Client: My target is a bacterial CRM domain-containing protein: MPTTLTNAEKRDLKAQAQRLEPVVKLGHGGMSDAFIHSLDEALNQHGLVKMKFADFKEEKKTLAPQIAERTGSAIVMQVGNVAVFYRPKPEE

My starting binder is a nanobody: EVQLVESGGGLVQPGRSLTLSCAASGFTFRRYVMGWYRQAPGKQRELVAAIYVRLTNYADSVKGRFTISRDNAKNSIYLQMNSLRPEDTALYYCAARRPGRPDLYWGQGTQVTVSS

The predicted pose of the binder on its target:
Amino acid sequence: MPTTLTNAEKRDLKAQAQRLEPVVKLGHGGMSDAFIHSLDEALNQHGLVKMKFADFKEEKKTLAPQIAERTGSAIVMQVGNVAVFYRPKPEE
Amino acid sequence: EVQLVESGGGLVQPGRSLTLSCAASGFTFRRYVMGWYRQAPGKQRELVAAIYVRLTNYADSVKGRFTISRDNAKNSIYLQMNSLRPEDTALYYCAARRPGRPDLYWGQGTQVTVSS
Repeated sequence: MPTTLTNAEKRDLKAQAQRLEPVVKLGHGGMSDAFIHSLDEALNQHGLVKMKFADFKEEKKTLAPQIAERTGSAIVMQVGNVAVFYRPKPEE
Repeated sequence: EVQLVESGGGLVQPGRSLTLSCAASGFTFRRYVMGWYRQAPGKQRELVAAIYVRLTNYADSVKGRFTISRDNAKNSIYLQMNSLRPEDTALYYCAARRPGRPDLYWGQGTQVTVSS
């Protein structure tokens, strides 16, 4: 069973990610349990979720991998103050 | 109940490689985010690498040098550490988390020392 996304999968996800609207924001409260819960719920519904760094813009490169670890997701794209995360179902 | 047991630490020279292992039990392994954290003396514990299903994430300081992998049949994760530097000296912890949940389970740690 593959342990990483293929290059083809990454390209497809990036193309889809271009069309997404941010649905979760990292605000001034930071990487709170509430923020993580919101992102987790969005990932449950959509699998591919765009978020915006409304705050912590200088820390975004450090925070994005932590957000991915906390939600069990992968960073698909990080451009400007926006990041896109992807989470597959474990039984697949 | 939940157990995470690290192994493979040691003393190595700069530029060399080392592989860490973590054996897990007491939970449904494939459903957890597994990861490696490290803590150097006097510093905060920091994420090194994480893996969930096929998805991996790395700290910027280790990208291109470290590789996390997962073997669900053996309930184990591994950290291949190449091109080791003195700055990689730390106690390395295996950790497990349900995605989206706040709780982390921790191993006891394995020491990695990179020194001439």

Where do they meet?

Consultant: All structures and binding outcomes here are computer predictions, not measurements. The site centres on the target's helical stretch A68 to T71 and the following G72, S73 and A74, flanked by its N-terminal segment and Y86 to P90.

In the binder's CDR2, R54 forms a salt bridge with target E9, Y52 lies against target G72 and R87, and L55 occupies a largely nonpolar patch. Binder V33, Y37, L47, A50 and R97 surround target E69, while the CDR3 backbone meets target R70. Each step changes the best design so far, and its swaps carry forward only if the prediction improves.

Client: The first step is R54I/R101P. Besides its salt bridge, R54 touches target T3 and T4, while R101 only grazes target R70. What happens?

Consultant: Computed binding goes down, with no reliable placement of the binder. Isoleucine cannot pair with target E9, a plausible cost, though proline could also distort CDR3.

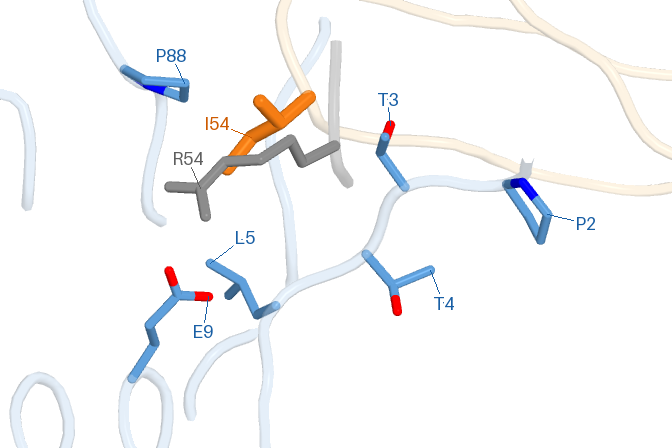
R54I near target T3, T4 and E9, with the old side chain gray, the new one orange and target residues blue. Only one of the repeated predictions is pictured each time, with dashes for its possible hydrogen bonds; the description keeps to bonds found in a majority of the models.

Client: What about R30M/P99Y? R30 brushes target P90 and E91, and P99 rests on target G72.

Consultant: Computed binding goes down, and the pose is uncertain. Proline's rigid ring may help shape CDR3, but the two swaps cannot be judged separately.

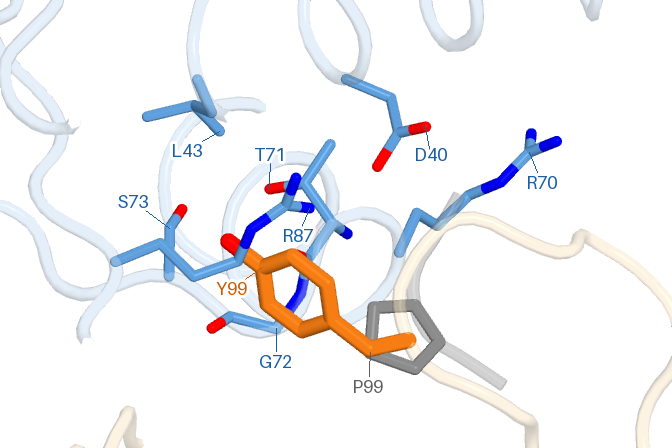
P99Y overlaid on the earlier pose, near target T71, G72 and R87.

Client: In N57I/R97Q, N57 starts against target A68, hydrogen bonded to the target's S73 backbone. R97 pairs with target E69 and lies beside the like-charged target R70.

Consultant: This step sends computed binding down, leaving no trustworthy contacts. Isoleucine has no side-chain hydrogen bonding and glutamine has no charge, so either loss could matter.

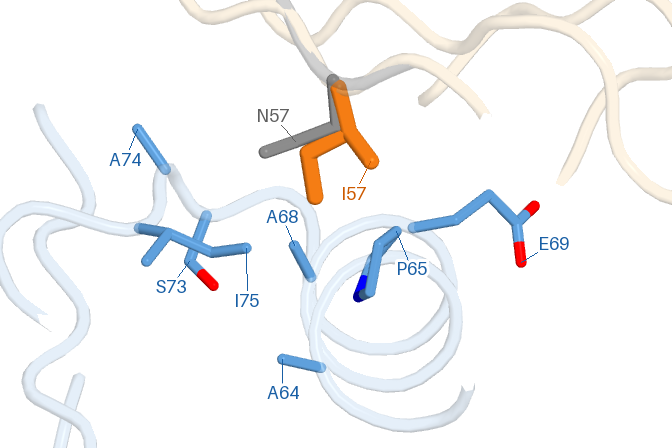
N57I overlaid on the earlier pose, near target A68 and S73.

Client: And R98K/L104D? These CDR3 residues only skim target R70 and E69, respectively.

Consultant: Computed binding goes down, without a settled pose. Such faint contacts explain little, although aspartate might be repelled by target E69.

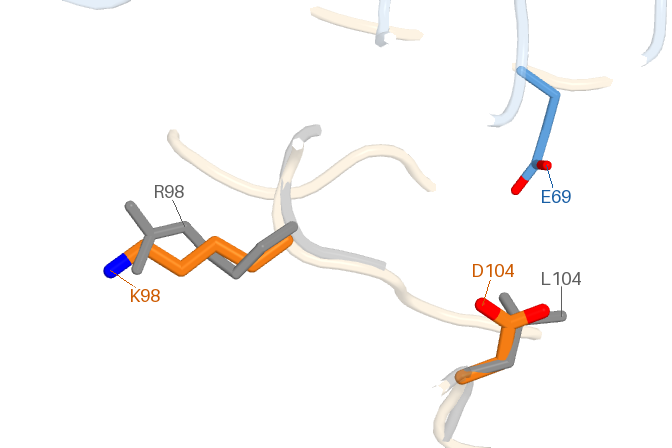
R98K/L104D overlaid on the earlier pose, with target E69.

Client: R30T/Y52S/R97Q changes peripheral R30, the ring against target G72 and R87, and the charged partner of target E69. How does it fare?

Consultant: Down goes computed binding, and no clear arrangement emerges. Serine cannot cover the surface that tyrosine does, which may compound the loss of the salt bridge.

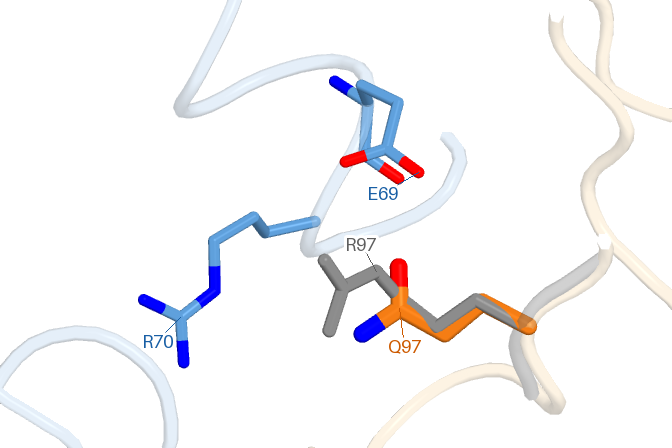
R97Q overlaid on the earlier pose, beside target E69 and R70.

Client: Next is L55F/R97A. L55 nestles among target L5, S73, A74, Y86 and P88, while R97 pairs with target E69.

Consultant: Computed binding goes down, with the docking unresolved. Phenylalanine remains hydrophobic but may be the wrong shape, and alanine gives up arginine's reach and charge.

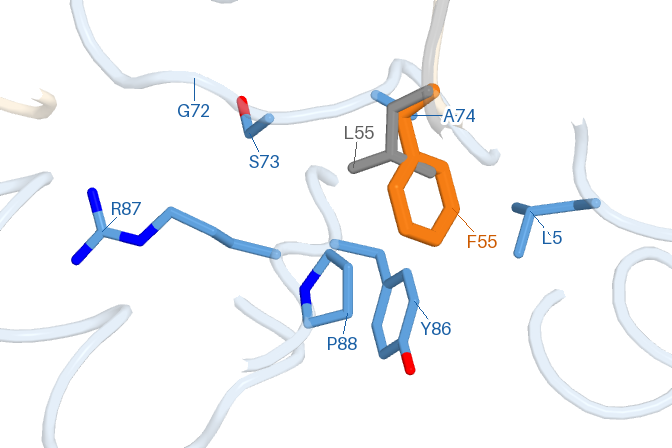
L55F overlaid on the earlier pose, among target L5, A74, Y86 and P88.

Client: What of L55E/N57L/R97Y? The old residues meet the target's nonpolar patch, S73 backbone and E69, in that order.

Consultant: Together they take computed binding down, and no dependable pose results. Burying glutamate among nonpolar groups is probably costly, but the other swaps also remove groups that make polar contacts.

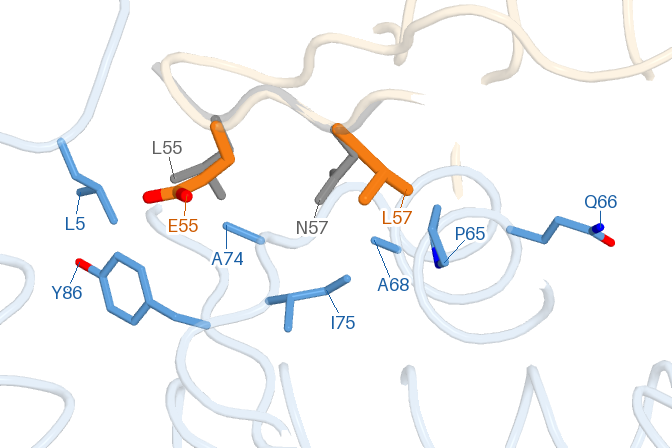
L55E/N57L overlaid on the earlier pose, near target L5, A68, A74 and Y86.

Client: G100R comes alone. G100 shares a backbone-to-backbone hydrogen bond with target R70.

Consultant: Computed binding goes down, and the binder's position is unclear. Arginine still has the backbone groups for that bond, so its bulk, or its charge near target R70, is a likelier problem.

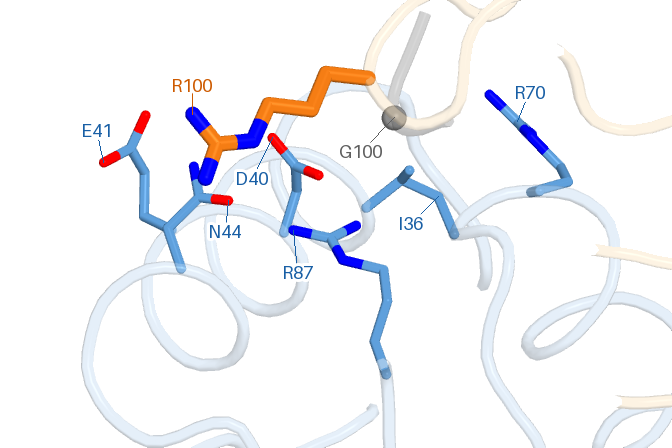
G100R overlaid on the earlier pose, near target I36, D40 and R70.

Client: How about R97K/P99E, where R97 contacts target E69 and R70, and P99 touches target G72?

Consultant: The pair brings computed binding down, with no credible complex to inspect. Lysine keeps the charge but changes its geometry, while glutamate may loosen a loop that proline restrains.

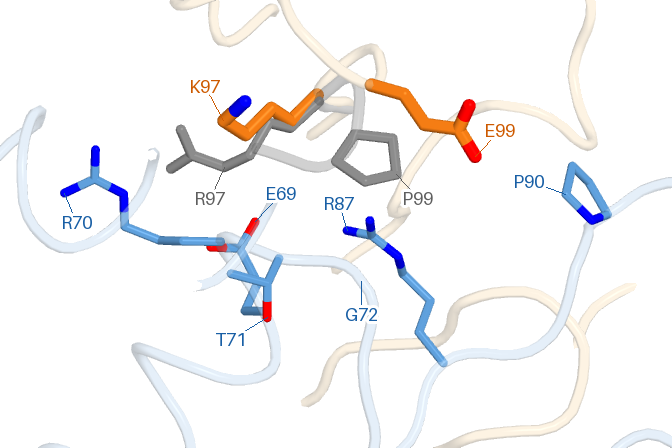
R97K/P99E overlaid on the earlier pose, near target E69, R70 and G72.

Client: G100N puts a neutral side chain on the glycine bonded to target R70. What follows?

Consultant: Computed binding goes down, and the placement is doubtful. Since both asparagine and arginine lose, charge alone is an unlikely explanation. Limited room or a backbone preference would fit both.

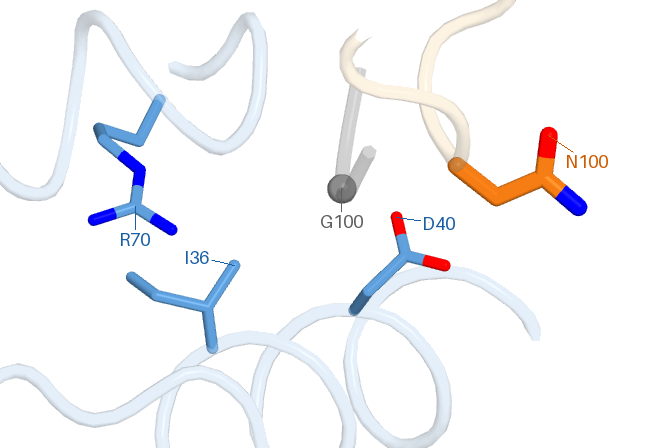
G100N beside target I36, D40 and R70.

Client: Then comes N57H/P99A/L104F. N57 bonds to the target's S73 backbone, P99 sits on target G72, and L104 hardly reaches target E69.

Consultant: Here computed binding goes down, with no firm pose. Histidine may not reproduce asparagine's hydrogen-bond geometry, though either CDR3 swap could also be responsible.

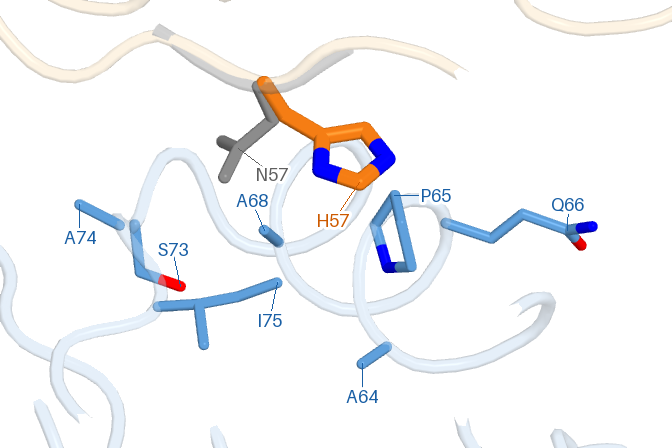
N57H overlaid on the earlier pose, near target A68, S73 and A74.

Client: And R30K/L55T/P99Y? R30 is at the rim by target P90, L55 in the nonpolar patch, and P99 against target G72.

Consultant: Computed binding goes down, and the new contacts cannot be trusted. Smaller, more polar threonine may fill the patch poorly, but P99Y also appears in an earlier losing step.

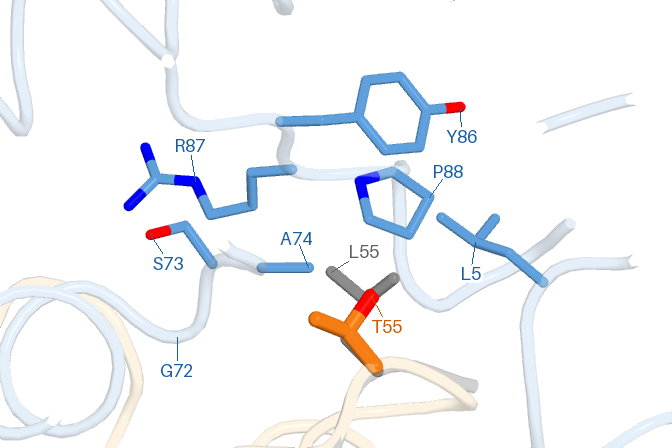
L55T overlaid on the earlier pose, among target L5, A74 and Y86.

Client: What does L55W do by itself, replacing the leucine between target L5, A74, Y86 and P88?

Consultant: It drives computed binding down and leaves no convincing pose. This time the loss belongs to position 55. Hydrophobicity apparently is not enough, and tryptophan's broad rings are probably too large.

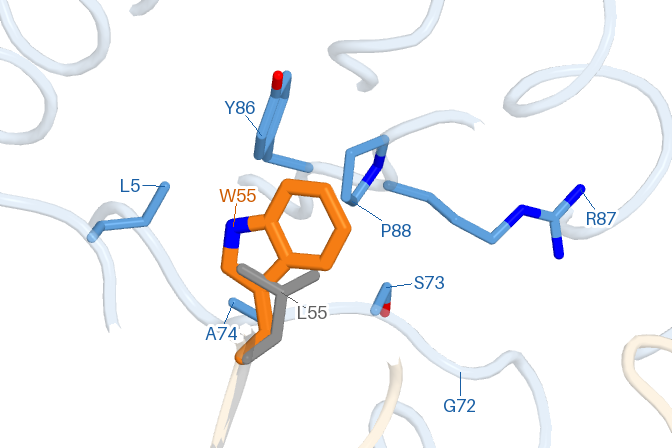
L55W overlaid on the earlier pose, among target L5, Y86 and P88.

Client: V53T changes a CDR2 valine that leans on target P90. What is the result?

Consultant: Computed binding goes up, making this the best design so far. T53 itself only brushes target T3, but binder R54 gains a hydrogen bond to the target's T4 backbone, and L55 gains contact with target R87. Threonine has valine's shape with a hydroxyl replacing a methyl, which may suit this edge and let its neighbours settle.

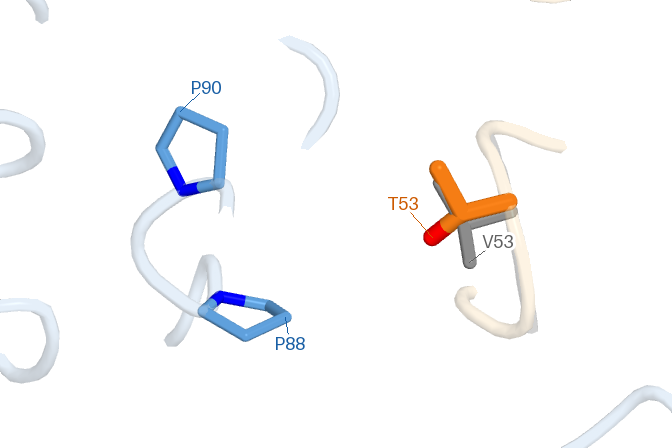
V53T with target P88 and P90.

Client: With T53 in place, what about G100A, at the backbone bond to target R70?

Consultant: Computed binding stays about level, so the swap is not kept. A100 preserves that bond and touches target D40. The pose shifts: binder T53 meets target P88 and P90, and R97 bonds to the target's E69 backbone. Meanwhile binder V33 loses its contact with target E69, Y37 its hydrogen bond to it, and L47 its contact with target P65. A methyl seems to fit, with gains and losses perhaps cancelling.

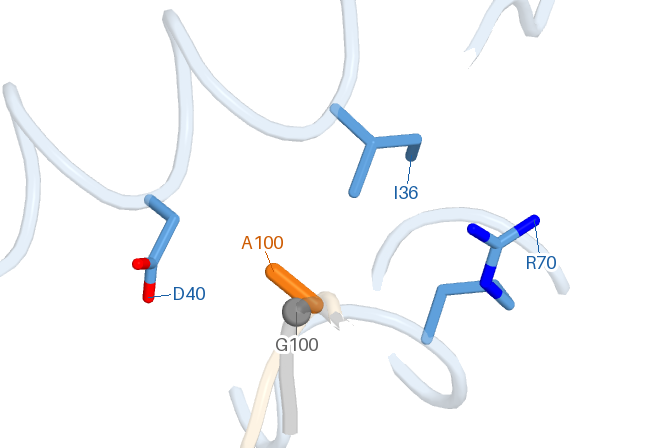
G100A beside target I36, D40 and R70.

Client: Next is A50L/L55Y/P99Y. In the T53 design, A50 touches target E69, L55 the patch around target A74 and Y86, and P99 target T71.

Consultant: Computed binding goes down sharply, and no reliable pose remains. Every swap adds bulk at an existing contact, so crowding is plausible, though none can be singled out.

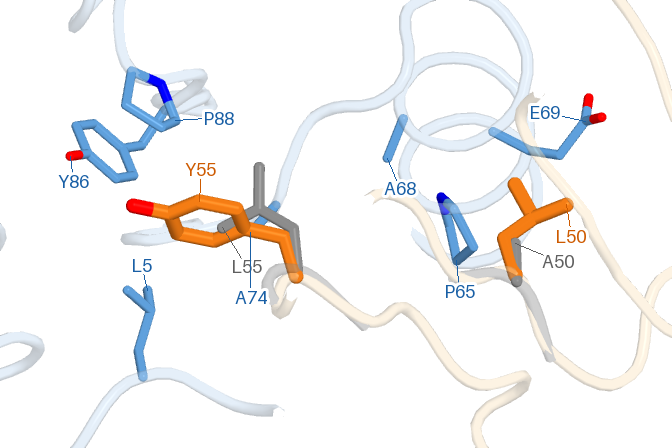
A50L/L55Y overlaid on the earlier pose, near target L5, E69 and Y86.

Client: And R30S/L55I/G100A? R30 now has no steady contact, L55 touches target L5, S73, A74, Y86 and R87, and G100 bonds to target R70.

Consultant: Computed binding goes up, and all three swaps join T53 in the best design so far. S30 hydrogen bonds to the target's E91 backbone. I55 lies against target G72, S73, A74 and P88. A100 touches target D40 and adds backbone hydrogen bonding to target R70.

Binder T53 gains target P88 and P90, and N57 gains target E69, while the same V33, Y37 and L47 contacts disappear as with G100A alone. Since that swap is neutral by itself, the benefit probably involves serine, isoleucine or the combination. Isoleucine offers leucine's size and nonpolar character with different branching.

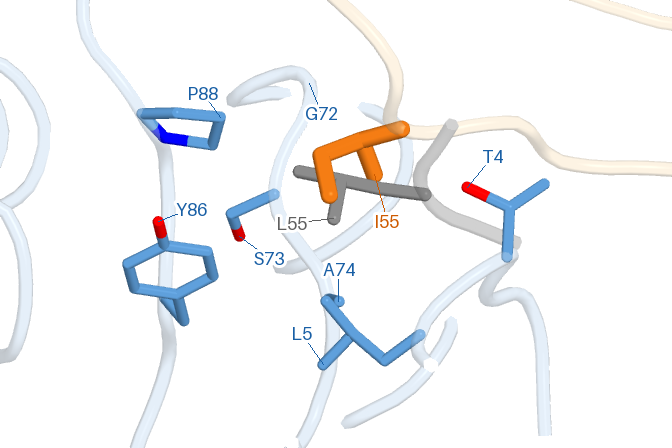
L55I among target G72, S73, A74 and P88.

Client: On that design, what does V33I/T53N do? V33, in CDR1, has no steady partner, and T53 rests on target P88 and P90.

Consultant: With this pair computed binding goes up, and both are kept. I33 reaches target T71 and G72, while N53 retains target P88. Binder Y37 regains its hydrogen bond to target E69, R54 packs against target T4, and I55 reaches target L5. Binder S30 and R97 lose their bonds to the target backbone, and N57 leaves target E69. The larger isoleucine may fill a gap while asparagine keeps position 53 polar, but neither is tested alone.

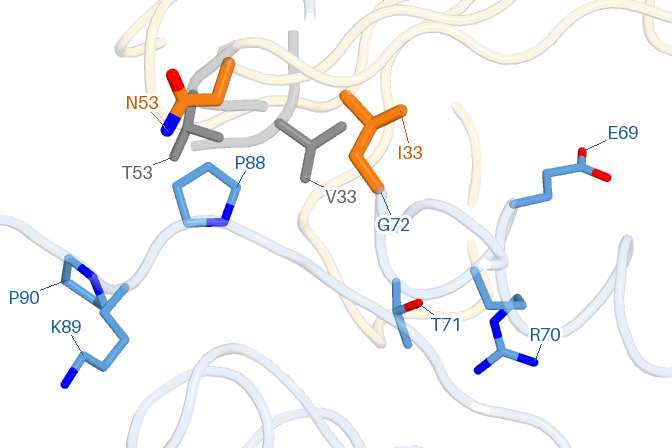
V33I/T53N near target T71, G72, P88 and P90.

Client: Which design is best overall?

Consultant: That one, carrying R30S/V33I/V53N/L55I/G100A relative to the start: EVQLVESGGGLVQPGRSLTLSCAASGFTFSRYIMGWYRQAPGKQRELVAAIYNRITNYADSVKGRFTISRDNAKNSIYLQMNSLRPEDTALYYCAARRPARPDLYWGQGTQVTVSS

Its predicted binding is far better than the starting nanobody's, and its interface is modelled with confidence.

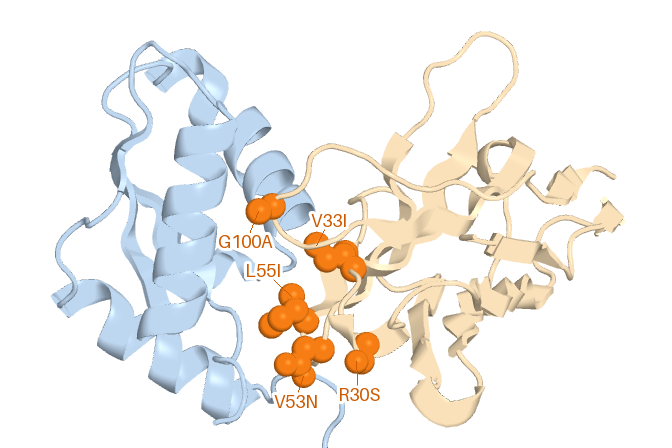
The final complex, with the target pale blue, the binder pale orange and side chains that differ from the start as orange spheres.

Client: So what does this target want from a binder?

Consultant: The predictions favor a medium-sized aliphatic side chain at binder position 55, against target L5, S73, A74, Y86 and P88. Around it, they favor keeping aromatic Y52 on target G72 and R87, positive R54 paired with target E9, and hydrogen bonds from N57 to the target's S73 backbone and from Y37 to target E69. Support for those four comes from contacts or combined swaps only. The favored design also has a small polar residue at 53, isoleucine at 33 against target T71 and G72, and a tiny residue at 100, whose backbone bonds to target R70.

The clearest things to avoid are tryptophan at 55 and arginine or asparagine at 100. Other aromatic or polar residues at 55 also lose, though always alongside further swaps. The same holds for replacing binder R97 or P99, so keeping them is prudent, although the final contacts do not explain why: R97 ends up merely near the like-charged target R70. Overall, the predictions favor modest changes of shape and polarity over large additions of bulk.